# Mutating a minibinder against a Synechococcus nucleotidyltransferase domain protein

The target is a nucleotidyltransferase domain protein from an unclassified Synechococcus.

Target sequence: MEPSLERPDQIYLFGSRARGDWDGLSDTDLLVVAANKHLAETWADQVLDSGLAEDVIGLDREAWAQLPKSTSVVWRNAAKVAIPLLAERP

Starting binder: SNMIDAQVDNLAKYADDPEILKIAAGVTVHVFSRSEIDEILEKLRKKYGEKVAAKAKAEFEKALNS

Co-folded model of the target and the binder:
């Protein structure tokens, strides 16, 4: 039996649309958080291939947890404004 | 399941924000199976009413047919 793909922990909307910019020129940017880097990147590739978003980034749980502590103001802001599109795991 | 119940609440949260609901619905149809999507819609109807369920159904259909 082939193993099924483990679901991601979360998919966030981020970037200009998470900040409220929905004009026709704005990109849809998504961020996948999953248990490990391989799983996160696999989901990000599948979501990108579906055409749902213009850019999809995959992060493992540790990388996601470190975003609010990043030295990059761009990454700290991305974490601040990200909108969860899946339910939080209990 | 617990994940389905939680996603029902998450989608209802965006029922009055059509831009976010559209993207959340798109994500939902890629992550959940067809039978899970049907269960989500039924639970949305039961818990949040016909109007909320119809909004989500329309967005699921758009995402599945694109």
């Amino acid at each position: 039996m082939e193993p099924s793909l483990e679901r991601p922990d979360q998919i966030y909307l981020f970037g200009s649309r998470a900040r409220g910019d929905w004009d026709g020129l704005s990109d849809t940017d998504l961020l996948v958080v999953a248990a490990n880097k391989h799983l996160a990147e696999t989901w990000a590739d599948q979501v990108l291939d579906s055409g749902l978003a213009e850019d999809v980034i995959g992060l493992d749980r540790e990388a996601w947890a470190q975003l609010p502590k990043s030295t990059s103001v761009v990454w700290r802001n991305a974490a601040k404004v990200a909108i969860p599109l899946l339910a939080e795991r209990p | 399941s617990n994940m389905i119940d939680a996603q029902v609440d998450n989608l209802a949260k965006y029922a009055d924000d059509p831009e976010i609901l559209k993207i959340a619905a798109g994500v939902t149809v890629h992550v959940f199976s067809r039978s899970e999507i049907d269960e989500i819609l039924e639970k949305l109807r039961k818990k949040y009413g016909e109007k909320v369920a119809a909004k989500a159904k329309a967005e699921f259909e758009k995402a599945l047919n694109s």

All structures and outcomes here are computed predictions, unconfirmed by experiment.

## 1. F32Y

The binder is altered by F32Y, and its predicted grip on the target stays about the same. F32, in a binder loop, rests against target R7, while tyrosine only grazes target R7 and L86. The added hydroxyl seems to offer nothing here, and the starting design remains the parent sequence.

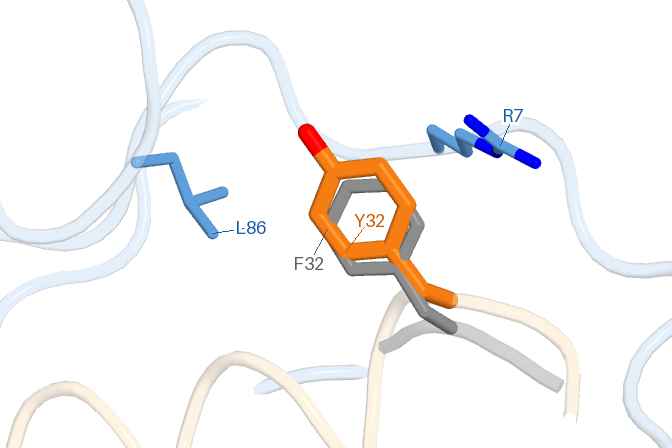
F32Y beside target R7 and L86, with the old side chain gray, the new one orange and target residues blue. Here and below, any dashes link polar atoms that lie close in one sampled model; only those that persist from model to model count as bonds in the text.

## 2. V27F

The modelled interface after V27F is far less stable. V27, on binder helix 2, nestles among target I11, L52, L85 and L86. The mutant cannot be placed reliably, perhaps because this hydrophobic site has no room for a ring. Valine stays.

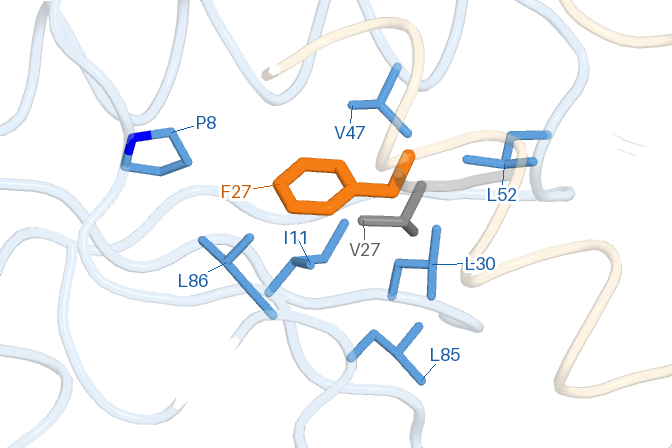
V27F among target I11, L52, L85 and L86.

## 3. V31K

Consider V31K: it badly hurts predicted binding. V31, on binder helix 2, meets target R7, P8, W43 and L86. With lysine, no dependable arrangement emerges. A long, positive side chain probably suits neither the nonpolar surroundings nor the nearby arginine, and it is discarded.

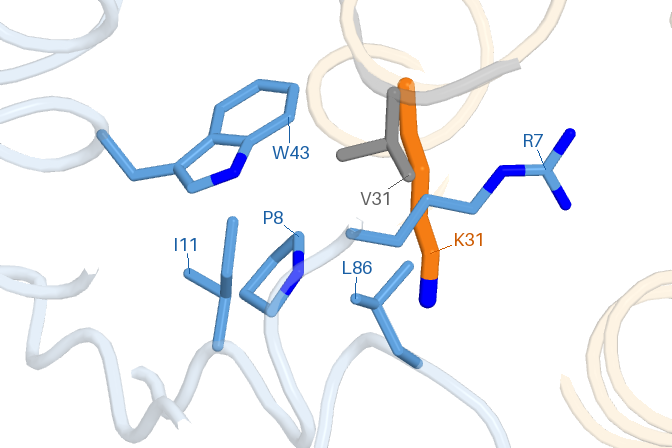
V31K laid onto the parent's pose, near target R7, P8, W43 and L86.

## 4. H30V

Per the model, H30V probably enhances recognition of the target. H30, on binder helix 2, touches and hydrogen-bonds to target S50. Valine instead lies against target W43, Q46 and V47, suggesting that nonpolar packing on this target helix is worth more than the hydrogen bond. This mutant becomes the parent sequence.

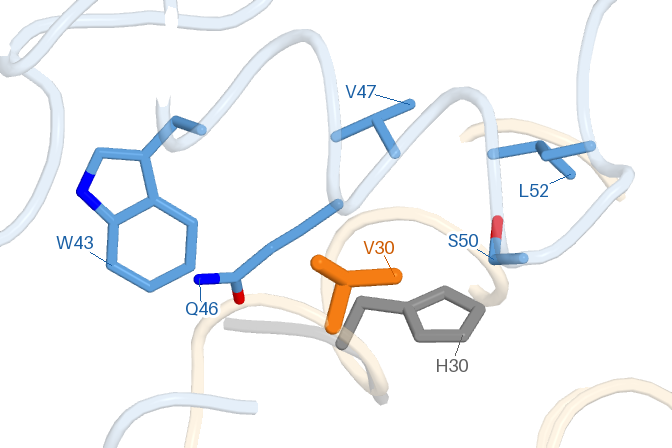
H30V with target W43, Q46, V47 and S50.

## 5. Y14H/K22Y/G26Q

With Y14H/K22Y/G26Q introduced, predicted affinity falls sharply. On binder helix 1, histidine loses the packing of Y14 against target I83 and its hydrogen bond to the target P84 backbone. On helix 2, position 22 skims target L52 before and after, while Q26 presses against it more than glycine does. Either the shorter reach at 14 or crowding at 26 could be responsible. None is kept.

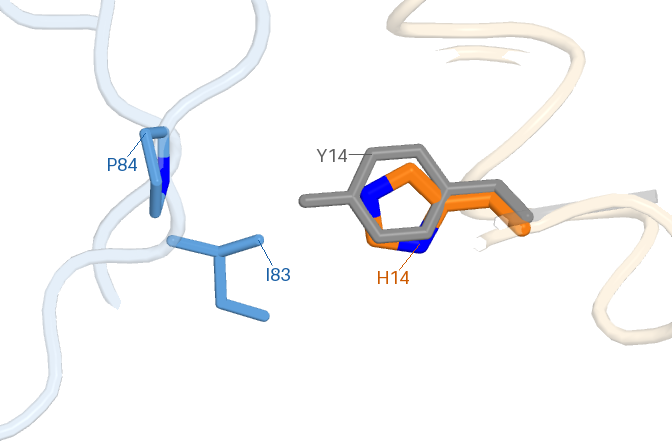
Y14H beside target I83 and P84.

## 6. N10D

N10D loosens the binder's predicted grip. N10, on binder helix 1, hydrogen-bonds to the backbone of target L85, whereas aspartate merely brushes target P84 through A87. Asparagine can donate a hydrogen bond and charged aspartate cannot, which may explain the loss. Binder V31 also loses its packing with target W43. Asparagine stays.

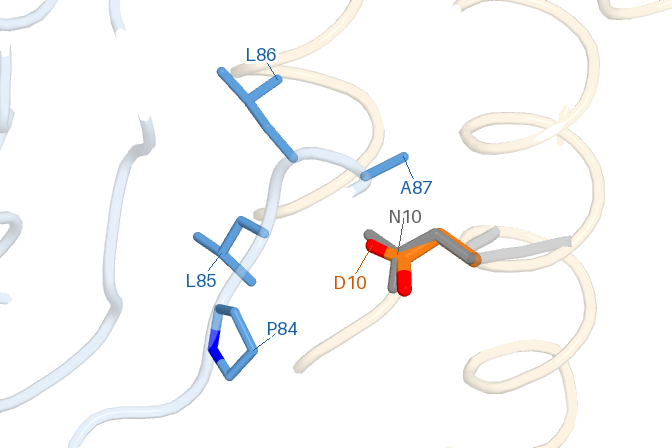
N10D alongside target P84, L85, L86 and A87.

## 7. M3R/E19L/E36Y

After M3R/E19L/E36Y, the computed interface is much less stable. In the parent, binder M3 leans on target R7, while binder E19 and E36 form salt bridges with target R17 and R7 respectively. The mutant's placement is too uncertain to read. Removing both acids and adding an arginine plausibly clashes with these positive target residues, but no single mutation can be blamed. All are dropped.

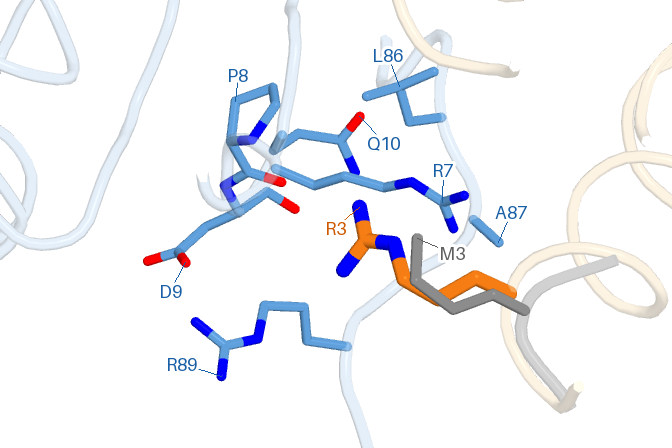
M3R laid onto the parent's pose, near target R7, L86 and R89.

## 8. I20L

Take I20L: it hardly changes predicted binding. I20, on binder helix 2, lightly touches target L13, I83 and L85. Leucine settles against target I83, but binder M3 loses its packing with target R7, possibly an even trade. The parent sequence stands.

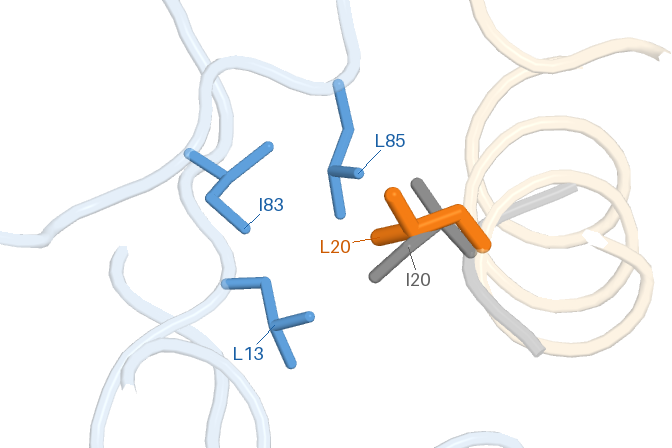
I20L with target L13, I83 and L85.

## 9. E19V

According to the model, E19V probably leaves recognition intact. This position on binder helix 2 exchanges a salt bridge with target R17 for packing against target W22, and binder M3 loses its hold on target R7. That salt bridge appears replaceable, but valine is not adopted.

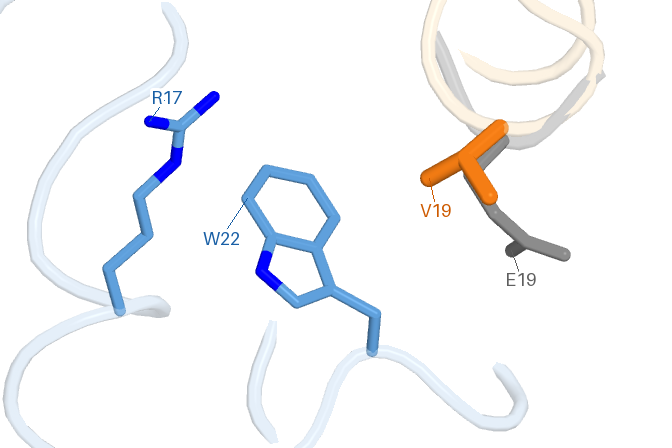
E19V near target R17 and W22.

## 10. I23L

With I23L in place, predicted affinity rises. On binder helix 2, both side chains contact target L13 and L52, but leucine engages target L85 instead of L30. Elsewhere, binder M3 gains target R89 and binder V31 loses target L86. Since the two side chains are isomers, branching probably determines their fit to this hydrophobic patch. I23L joins the parent sequence.

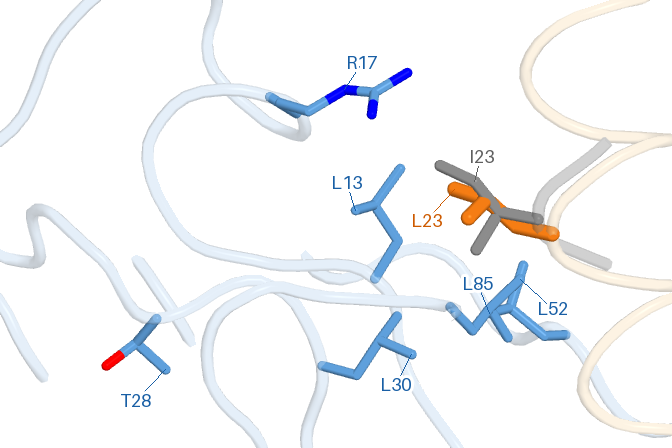
I23L among target L13, L30, L52 and L85.

## 11. T28V/F32Y/S35K

The binder is altered by T28V/F32Y/S35K, and its predicted grip tightens. On binder helix 2, T28 has no lasting target contact, while valine just reaches target L86. Either ring at binder position 32 rests on target R7, and position 35, on helix 3, has no steady partner before or after. Binder M3 gains packing with target P90, and binder Q7 with target A87, though Q7 loses its hydrogen bond to the target L85 backbone.

These shifts do not clearly explain the gain, and F32Y alone is neutral in the starting design. All three mutations are carried forward.

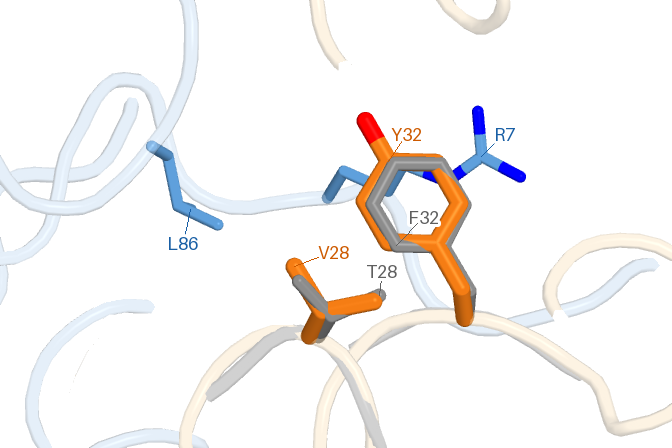
F32Y and T28V with target R7 and L86.

## 12. E19I

The modelled interface after E19I is plausibly as stable as before. In this parent, binder E19 already lies against target W22, and isoleucine does likewise. Extra hydrophobicity seems to add little, so glutamate stays.

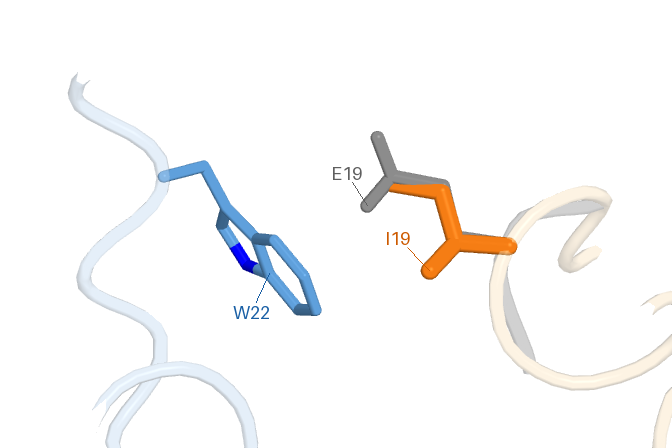
E19I beside target W22.

## 13. I20V

Now for I20V: it makes little difference to predicted binding. Binder I20 now rests on target W22, and the shorter valine only skims target W22, I83 and L85. Binder Y14 gains packing with target I83, which may compensate. Isoleucine is retained.

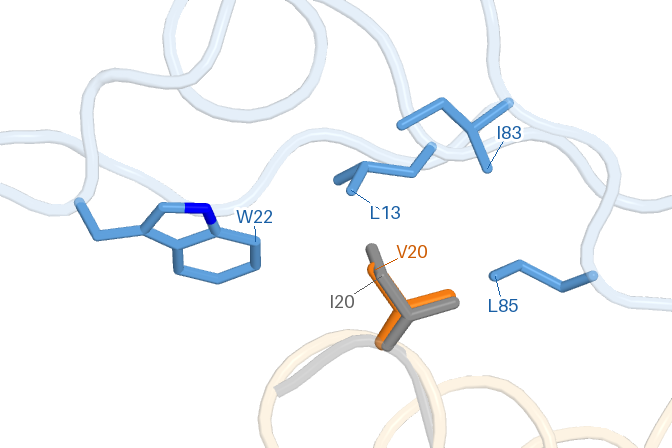
I20V with target W22, I83 and L85.

## 14. N2M

Per the model, N2M probably leaves recognition unchanged. In the loop at the binder's N-terminus, methionine turns a glancing contact with target P90 into a fuller one, and binder Y14 gains target I83. Packing at a potentially mobile chain end may be worth little. The mutation is not kept.

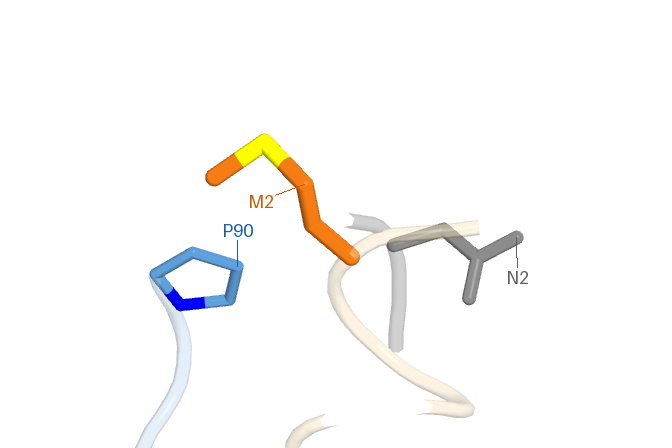
N2M beside target P90.

## 15. E36K

With E36K introduced, predicted affinity falls. E36, on binder helix 3, forms a salt bridge with target R7, whereas lysine finds no regular partner and is probably repelled. Binder M3 and Y14 gain packing with target R7 and I83 respectively, and binder Y32 hydrogen-bonds to that arginine, but these apparently fail to compensate. Glutamate stays.

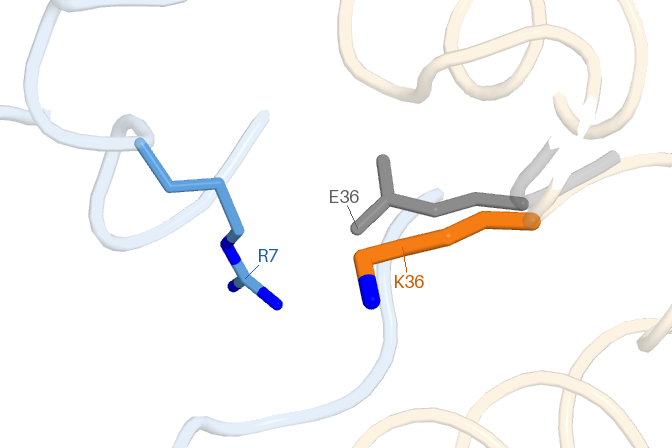
E36K near target R7.

## 16. E19L/A24K/V28I

After E19L/A24K/V28I, the computed interface is plausibly as stable as before. On binder helix 2, L19 keeps the contact with target W22 and I28 still grazes target L86. K24 packs against target L85, which alanine scarcely reaches, and hydrogen-bonds to the target P84 backbone.

However, binder Y14 loses its own bond to that backbone, and binder M3 and Q7 lose packing with target P90 and L86 respectively. Gains and losses may cancel, and the parent sequence is retained.

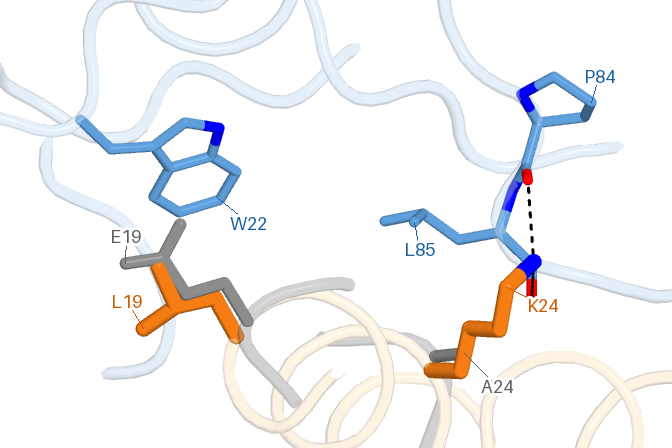
A24K and E19L with target W22, P84 and L85.

## What this target wants from a binder

The best design carries I23L/T28V/H30V/F32Y/S35K. Its interface is confidently modelled, and its predicted binding is far better than the starting design's.

Final binder: SNMIDAQVDNLAKYADDPEILKLAAGVVVVVYSRKEIDEILEKLRKKYGEKVAAKAKAEFEKALNS

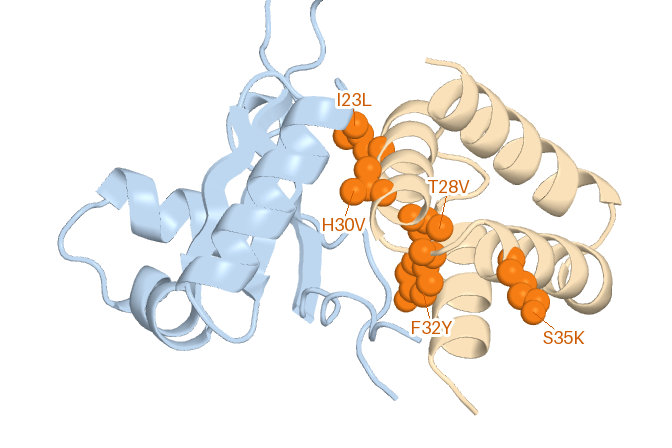
The final complex, with the target pale blue, the binder pale orange and side chains that differ from the start as orange spheres.

The predictions favor aliphatic side chains along binder helix 2: leucine at 23 against target L13, T28 and L85, valine at 27 against target I11, L85 and L86, and valines at 30 and 31 around target W43. They strongly disfavor phenylalanine at 27 and lysine at 31.

Around this core, they favor polar anchors. Binder Q7, N10 and Y14 hydrogen-bond to the target backbone at A87, L85 and P84 respectively, though only N10 is tested alone. Target R7 takes an aromatic ring at binder position 32 and a glutamate at 36. Aspartate at 10 and lysine at 36 both weaken predicted binding and are best avoided.

Binder positions 2, 19 and 20 tolerate the nonpolar replacements tried singly, with no predicted gain. Hydrophobicity therefore appears to help only where its shape and position suit the target.